# Side-chain changes in a nanobody against an LprI-like protein

The target is a lysozyme inhibitor LprI-like N-terminal domain-containing protein from Methylophaga, and the sequence shown may be one domain of it. The site is a helical surface that mixes hydrophobic and charged side chains.

Target sequence: MRAIGFFLLFVSSQLMADDKCPDADNTYEIGVCLAEQLEQHEVELQHYLAEALARYKENELIVESIEKAQQSWLVYRLDQCSSIYDIWRDGTIRSIMGLGCSIRMTQLRTHQIWHSYLTYMDSTPPLLPEPKIDTK

Starting nanobody (VHH, 119 residues): QVQLVESGGGMVQPGGSLRLSCAASGFTLSLYGMSWVRRAPGKGPEWVSYIYEYTDRTLYADSVKGRFTISRDNAKNTLYLQMNSLKPEDTALYYCARNKGFPGTILYWGQGTQVTVSS

The two are predicted to dock like this:
């Protein structure tokens, strides 16, 4: 009973995280896989952002504020993850570390967009599901 | 389908200039990091320049800094490499390549355009 429940929880966790790079065998393949994962996470971010903008579309001040925050965040993500990229001397490792930073920041940003704009203060269901964040 | 088509290569004397173009189709150029890579005769690929997605931030190999400028025109979905003060050692087949996030991970690249610098 306890072992079955533990195994099921572990398997569920792995399924949610395992969509990243299950078959990469070397640093180059890891880099390609992470680049593809970043693309997917950016598509998800854009979906959540579009829903946030749609919710507030009748109020231009709010829409402009959300858009400004997103533009500032894009600059910050680049600066933060470039600092991580610059730490590493190996060209292959540099890209992997920079991409890992970008993926994590993008997942956290999508969740922030969801929490800030797509939820309610009461028990009303959110406009979109709570986005997943990988635990590293 | 993702396609990258380089053009604008040719023969030029030392000290001359060329502008390379890379027409992209099948994707929106500004959503991806883009590189120029060159292959000189008898040598392996050498990274030349990079432009980040979403921004104007750029990187250059030391051998081309101050002489080459990478840029893009999002309305035309086209990447450029302006090459000034060309030297014989710049002779190579020049490729554009699609990256994501950072240099070093090439997802797609084109067929290349030849640049020849000779007196």
């Amino acid at each position: 009973m306890r072992a079955i429940g533990f195994f099921l929880l572990f398997v569920s966790s792995q399924l949610m995280a395992d969509d990243k790079c299950p078959d990469a065998d070397n640093t180059y393949e890891i880099g390609v896989c992470l680049a593809e994962q970043l693309e997917q996470h950016e598509v998800e971010l854009q979906h959540y952002l579009a829903e946030a903008l749609a919710r507030y579309k009748e109020n231009e001040l709010i829409v402009e504020s959300i858009e400004k925050a997103q533009q500032s965040w894009l600059v910050y993500r680049l600066d933060q993850c470039s600092s991580i990229y610059d730490i590493w001397r190996d060209g292959t490792i540099r890209s992997i570390m920079g991409l890992g930073c970008s993926i994590r920041m993008t997942q956290l940003r999508t969740h922030q967009i969801w929490h800030s704009y797509l939820t309610y203060m009461d028990s009303t269901p959110p406009l979109l599901p709570e986005p997943k964040i990988d635990t590293k | 389908q993702v396609q990258l088509v380089e053009s604008g290569g040719g023969m030029v004397q030392p000290g001359g200039s060329l502008r390379l173009s890379c027409a992209a189709s099948g994707f929106t150029l500004s959503l991806y990091g883009m590189s120029w890579v060159r292959r000189a005769p008898g040598k392996g690929p050498e990274w030349v320049s990079y432009i980040y997605e979403y921004t104007d931030r750029t990187l250059y190999a030391d051998s081309v800094k101050g002489r080459f400028t990478i840029s893009r025109d999002n309305a035309k979905n086209t990447l450029y490499l302006q090459m000034n003060s060309l030297k014989p050692e710049d002779t190579a087949l020049y490729y554009c390549a699609r990256n994501k996030g950072f240099p070093g991970t090439i997802l797609y690249w084109g067929q290349g355009t030849q640049v020849t610098v000779s007196s």

Residues are numbered sequentially along each chain, without an antibody numbering scheme. All structures and binding effects here are computed, so however plausible, they remain unmeasured predictions.

One stretch of the target presents Y28, G31, V32, A35 and L38, followed by the acidic E39 and E42. A second includes L74, V75, L78, D79, C81, S82 and Y85, and a third R94, S95, G98 and L99. In the starting complex, the binder's CDR1 loop meets E39, CDR2 lies around E42 and L78, and CDR3 reaches all three stretches. Each variant is made from the running best and compared with it, and every change is in the binder.

## L31M

With L31M in CDR1, the nanobody is expected to be a stronger binder than the start, and it becomes the running best. The leucine only grazes target E42 and the methionine has no consistent partner, so the contacts do not explain the gain.

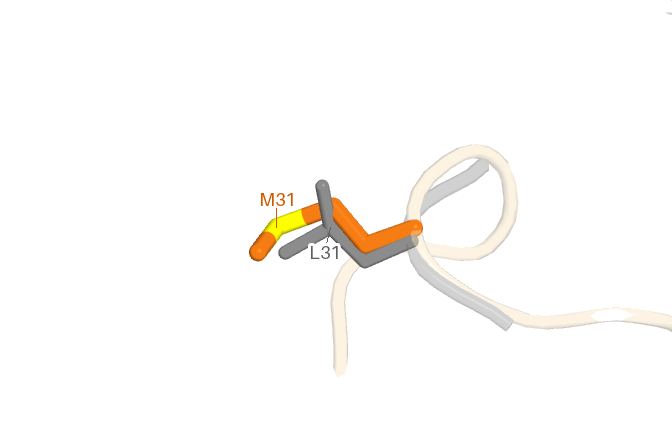
L31M, with no target residue near enough to draw; close-ups show the old side chain in gray, the new in orange and target residues in blue. These views use one predicted model apiece and draw its polar contacts as dashes; the discussion ignores those that don't recur across predictions.

## R57I

R57I is predicted to destabilize the complex greatly and is dropped. In CDR2, R57 rests against target L78 and forms a salt bridge with D79. The variant cannot be placed reliably on the target. Isoleucine is shorter and uncharged, so loss of the salt bridge is a likely cause.

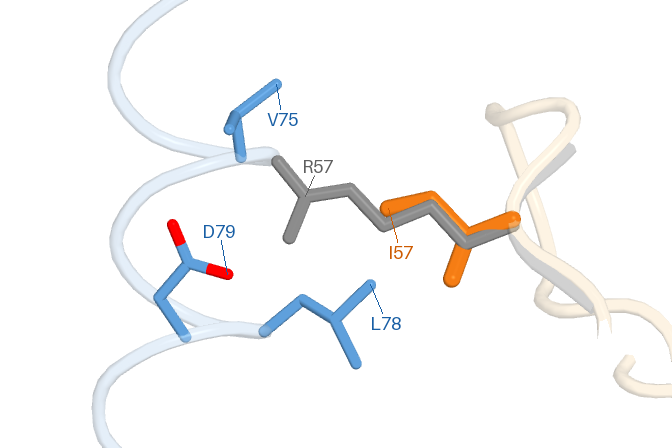
R57I laid onto the earlier design's pose, beside target V75, L78 and D79.

## F102I + I106D

This pair of CDR3 changes is expected to give a far weaker binder, leaving the running best as it is. F102 lies against target C81, S82, Y85, S95 and G98, while the backbone of I106 hydrogen-bonds to target Y28. No dependable binding geometry emerges for the variant. Removing a broad aromatic ring or introducing a charge could each be responsible.

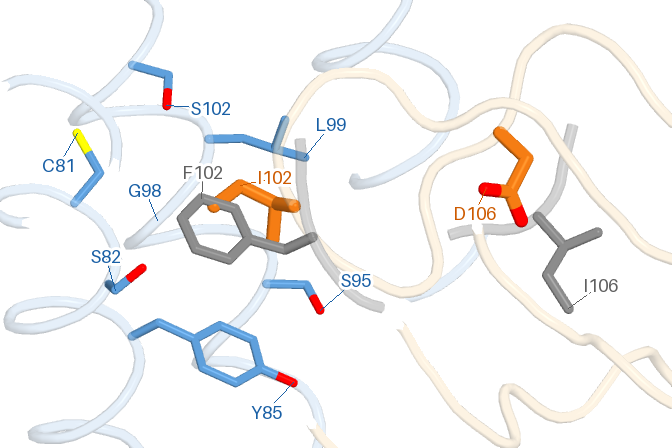
F102I + I106D, with target residues including C81, S82, Y85 and G98.

## M31Q + G104D

Together, M31Q and G104D are predicted to stabilize the complex, and both are carried forward. Q31 brushes target E42, where methionine had no steady contact. In CDR3, G104 only skims target Y28 and S95, whereas D104 sits against Y85, R94 and S95, with a hydrogen bond to Y85 and a salt bridge to R94.

Elsewhere, binder F102 gains contact with target L99, and L107 with target A35. Binder T55 loses its packing against L78, and P103 its backbone hydrogen bond to S95. The aspartate's polar contacts offer a reasonable explanation, although neither change is tested alone.

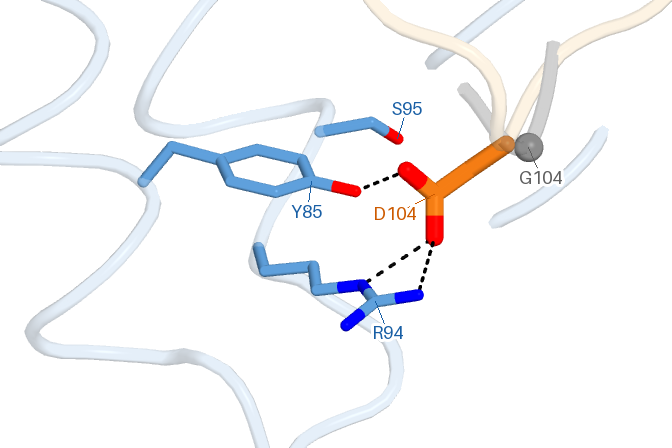
G104D beside target Y85, R94 and S95.

## K100Y + T105I

A much weaker binder is expected from K100Y + T105I, both in CDR3, and the pair is set aside. K100 runs along target A35, L38 and E39 and forms a salt bridge with E42. Tyrosine touches L38 and hydrogen-bonds to E42, but has no positive charge. I105 keeps the threonine's contacts with target G31 and V32 and adds Y28 and S95.

Nearby, binder D104 gains a hydrogen bond to S95 but loses its packing against R94, and binder F102 parts from S82. The missing lysine charge may outweigh the added contacts.

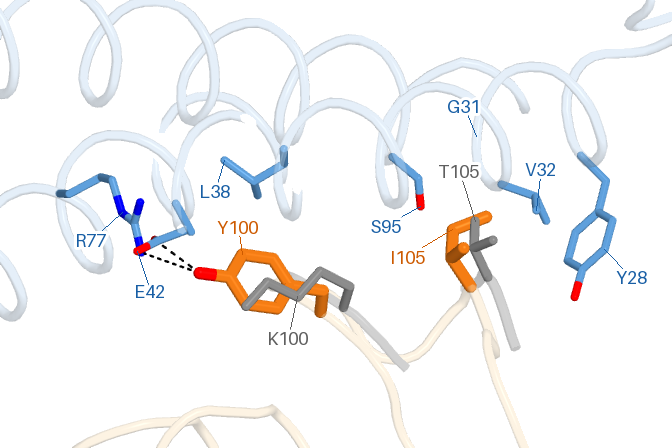
K100Y + T105I, with target residues including Y28, V32, L38, E42 and S95.

## T55V + T105I

The variant carrying T55V + T105I is expected to be a stronger binder and takes over as the running best. In CDR2, T55 has only marginal contact with target V75 and L78, while V55 settles against L74 and V75. I105 again adds target Y28 and S95 to G31 and V32, and binder D104 again loses its packing against R94.

Both changes replace a polar, branched side chain with a nonpolar one beside hydrophobic target residues, which probably suits these surfaces. Their shares cannot be separated, but the presence of T105I here points to K100Y as the liability in the previous variant.

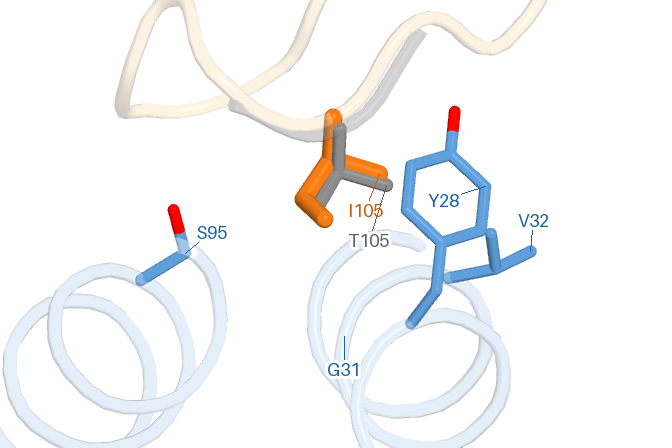
T105I beside target Y28, G31, V32 and S95.

## Y52R + K100E

Y52R + K100E is predicted to destabilize the complex severely and is not kept. In the running best, Y52 of CDR2 leans on target L78, and K100 pairs with target E42. The variant has no reliable modelled position. Glutamate would probably be repelled by E39 and E42, and arginine would bring a charge up to a leucine.

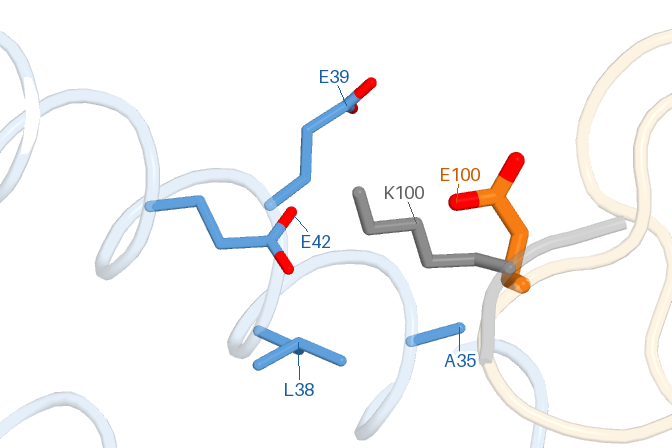
K100E beside target A35, L38, E39 and E42.

## K100V + I105T

Combining K100V with I105T is expected to make a far weaker binder, so the running best stands. How the variant would sit is uncertain. Valine cannot reproduce the lysine's salt bridge to target E42, and the return to threonine presumably gives up the contacts with target Y28 and S95.

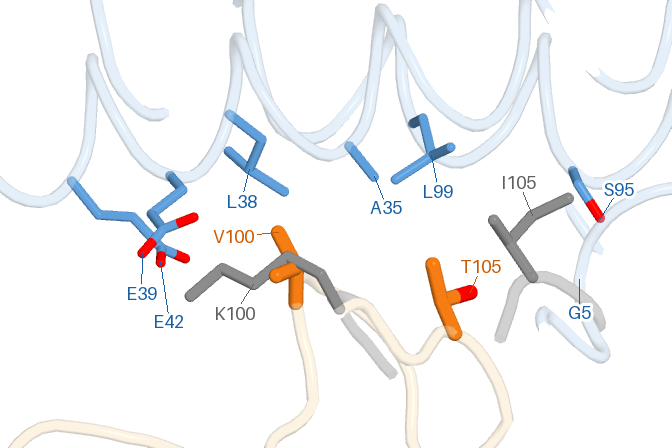
K100V + I105T, with target residues including A35, L38, E39, E42 and S95.

## Y32T

Y32T is predicted to leave the stability of the complex about the same, and the running best keeps its tyrosine. This CDR1 residue lies against target E39 and hydrogen-bonds to it, whereas threonine hardly reaches it. The hydrogen bond apparently adds little, perhaps because water can replace it and binder R98 already pairs with E39.

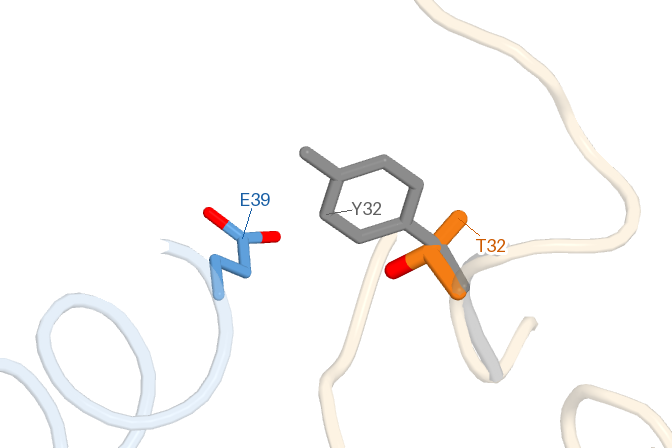
Y32T beside target E39.

## Y52F + F102R

With Y52F + F102R, the nanobody is expected to be a much weaker binder, and neither change is retained. Y52 contacts target L78 and F102 covers target C81, Y85, G98 and L99, but the variant yields no trustworthy arrangement for comparison. Y52F removes just a hydroxyl, while F102R puts a charge on a largely nonpolar patch, making it the likelier cause, though unproven.

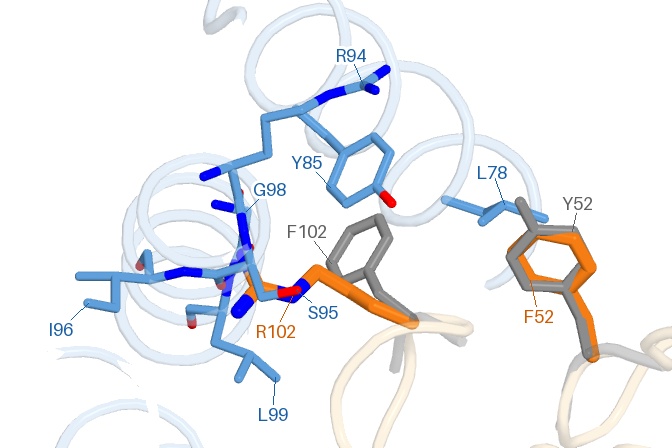
Y52F + F102R laid onto the earlier design's pose, with target residues including L78, Y85, R94 and L99.

## K100H

On its own, K100H is predicted to destabilize the complex greatly, so lysine stays. Histidine still touches target L38, but loses A35 and E39 and replaces the salt bridge to E42 with a hydrogen bond. Binder Y32 and Y54 also lose their hydrogen bonds to these glutamates. Since histidine is shorter and mostly neutral, the position seems to need both reach and positive charge, which also fits the tyrosine, glutamate and valine variants.

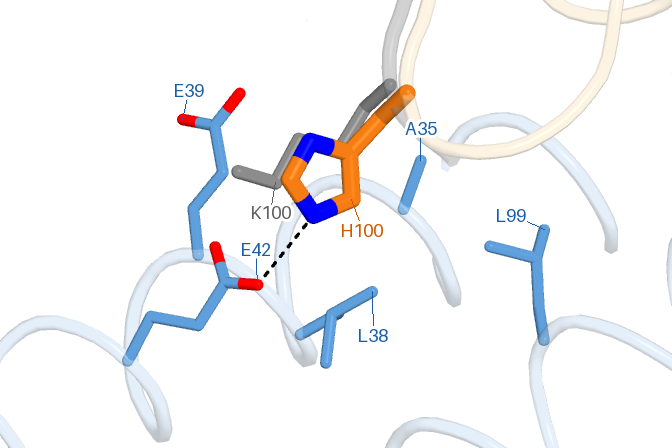
K100H beside target A35, L38, E39, E42 and L99.

## R98Y + P103K

The CDR3 variant R98Y + P103K is expected to be a far weaker binder and is discarded. R98 forms a salt bridge with target E39, while Y98 finds no lasting contact. P103 lightly touches target Y85, whereas K103 puts a positive charge near target R94. The binder also shifts position. Lost attraction and new repulsion may both contribute.

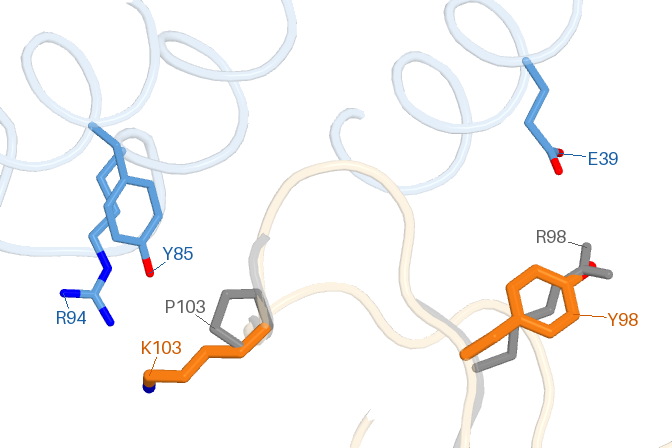
R98Y + P103K with target E39, Y85 and R94.

## F102D + L107H

F102D and L107H together are predicted to destabilize the complex sharply, and the running best is unchanged. F102 normally covers the target patch around C81 and Y85, and L107, also in CDR3, lies on target V32 and A35. The new contacts cannot be assigned with confidence. Both changes replace hydrophobic side chains with polar ones, which are probably costly to bury here.

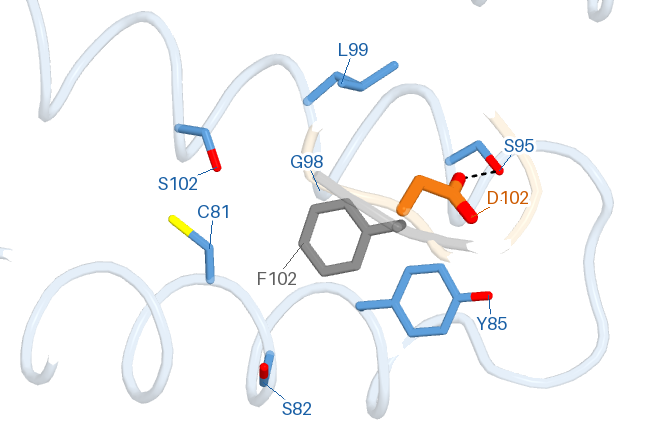
F102D, with target residues including C81, Y85, G98 and L99.

## G101V + I106T

Binding is expected to be about as strong with G101V + I106T as without, and the pair is not adopted. In CDR3, V101 presses against target L99, which glycine scarcely reaches, but binder F102 loses its own contact with L99. One contact may simply replace the other. T106 preserves the hydrogen bond to target Y28, which comes from the backbone.

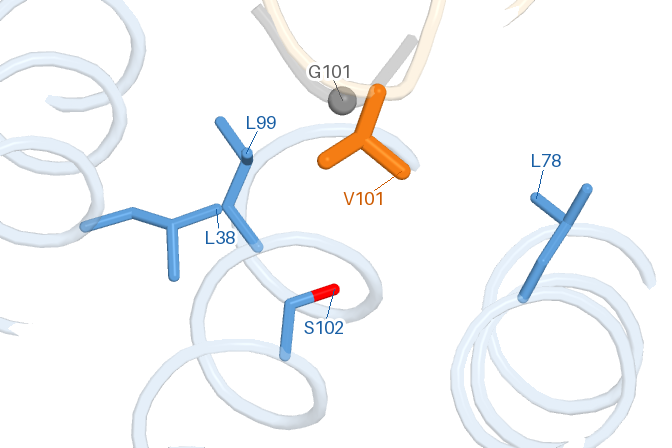
G101V beside target L38, L78, L99 and S102.

## Y32R + Y54P

Y32R + Y54P is expected to produce a much weaker binder and goes no further. Y32 hydrogen-bonds to target E39, while Y54 in CDR2 hydrogen-bonds to target E42 and rests on L74. The variant finds no well-defined placement. Proline removes the ring and hydroxyl and may distort the loop. The tolerance of Y32T makes Y54P the stronger suspect, although arginine at 32 could have its own cost.

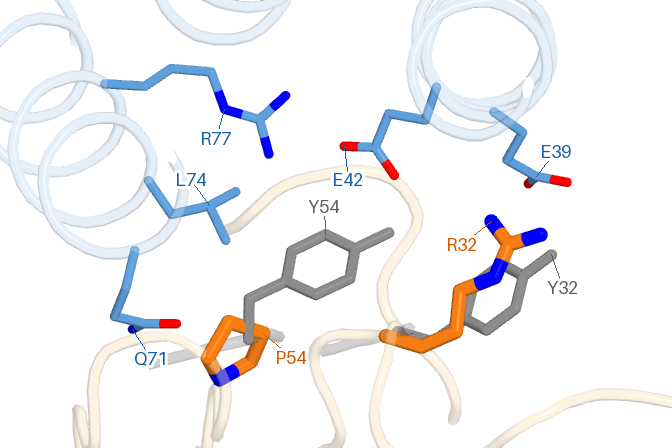
Y32R + Y54P laid onto the earlier design's pose, with target residues including E39, E42 and L74.

## Y52M + R57K

The CDR2 pair Y52M + R57K is predicted to destabilize the complex greatly and is left behind. Both original residues contact target L78, and R57 also pairs with D79. The variant's position is unresolved. Methionine is hydrophobic and lysine positive, so preserving general character seems insufficient: the flat ring, the arginine's guanidinium group or both may matter.

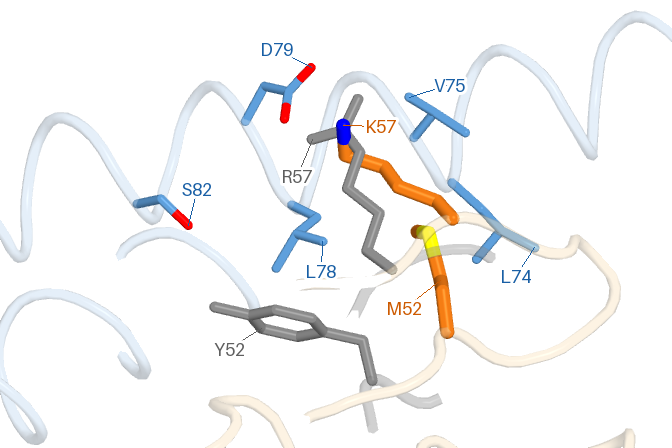
Y52M + R57K with target L74, V75, L78, D79 and S82.

## K100Y + P103W

A far weaker binder is expected from K100Y + P103W, so the running best holds. Y100 touches target L38, E39 and E42 without the lysine's salt bridge. W103 spreads over target L78, C81, Y85 and G98, where proline only grazes Y85.

The binder shifts, bringing its Y50, Y52 and E53 against target L78, V75 and L74, respectively, while its Y32 and Y54 lose their hydrogen bonds to E39 and E42. The extra packing apparently cannot make up for the lost interactions with these glutamates.

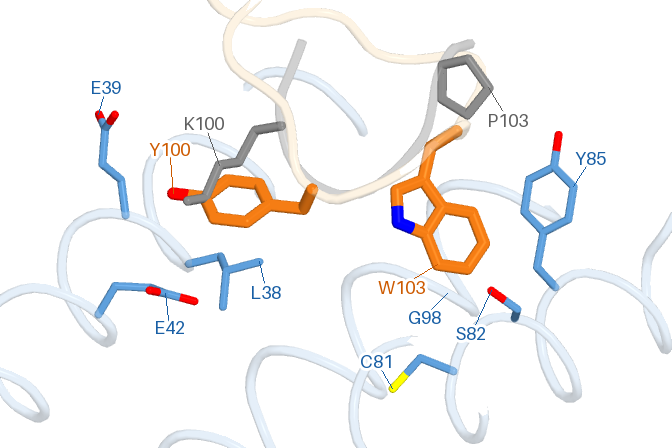
K100Y + P103W, with target residues including L38, E39, E42, C81 and Y85.

## I106K

I106K is predicted to destabilize the complex severely, and isoleucine is retained. I106 hydrogen-bonds to target Y28 through its backbone, which lysine could in principle do too, yet the variant has no convincing fit. The contacts do not explain this. Charge may be poorly tolerated here, an inference consistent with the earlier pairs containing aspartate and threonine.

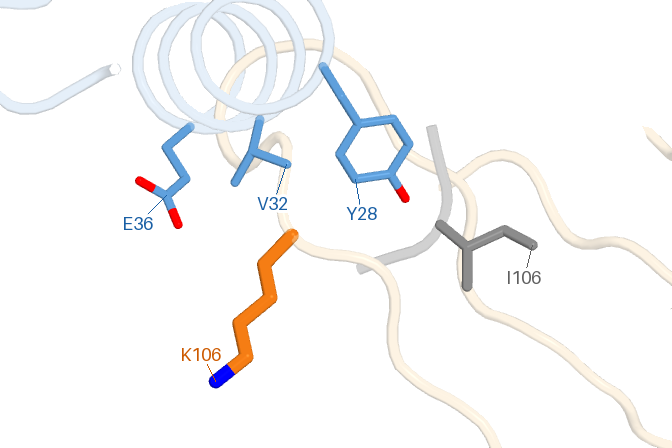
I106K laid onto the earlier design's pose, beside target Y28, V32 and E36.

## The overall best and what the target favors

The best design is the variant made with T55V + T105I. Relative to the start it carries L31Q + T55V + G104D + T105I, and it is expected to be a far stronger binder, with a confidently modelled interface.

Final sequence: QVQLVESGGGMVQPGGSLRLSCAASGFTLSQYGMSWVRRAPGKGPEWVSYIYEYVDRTLYADSVKGRFTISRDNAKNTLYLQMNSLKPEDTALYYCARNKGFPDIILYWGQGTQVTVSS

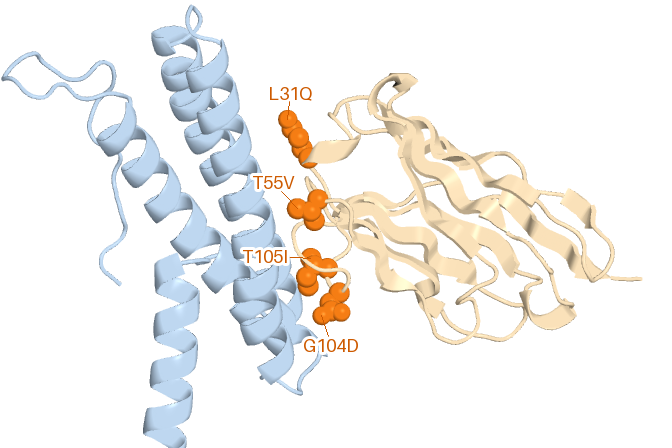
The whole final complex, with the target in pale blue, the binder in pale orange and side chains that differ from the start as orange spheres.

The predictions favor long, positive side chains facing the target's acids: binder K100 at E42, R57 at D79 and R98 at E39. Single changes support the first two, while R98 is altered only as part of a pair.

They also favor hydrophobic cover around these salt bridges. Aromatic F102 lies on target C81, Y85, G98 and L99. Binder Y52, Y54 and V55 line target L74, V75 and L78, and aliphatic I105 and L107 meet the stretch from target Y28 to A35. Binder D104 adds a short polar side chain, hydrogen-bonded to Y85 and S95 in the final model. These preferences rest on paired changes, so each is less certain individually.

Binder position 32 tolerates threonine, and G101V + I106T makes little difference. The predictions argue against removing the salt bridges to the target's acids, placing charge at binder positions 102 or 106, and trading the polar contacts at target E39 and E42 for more packing.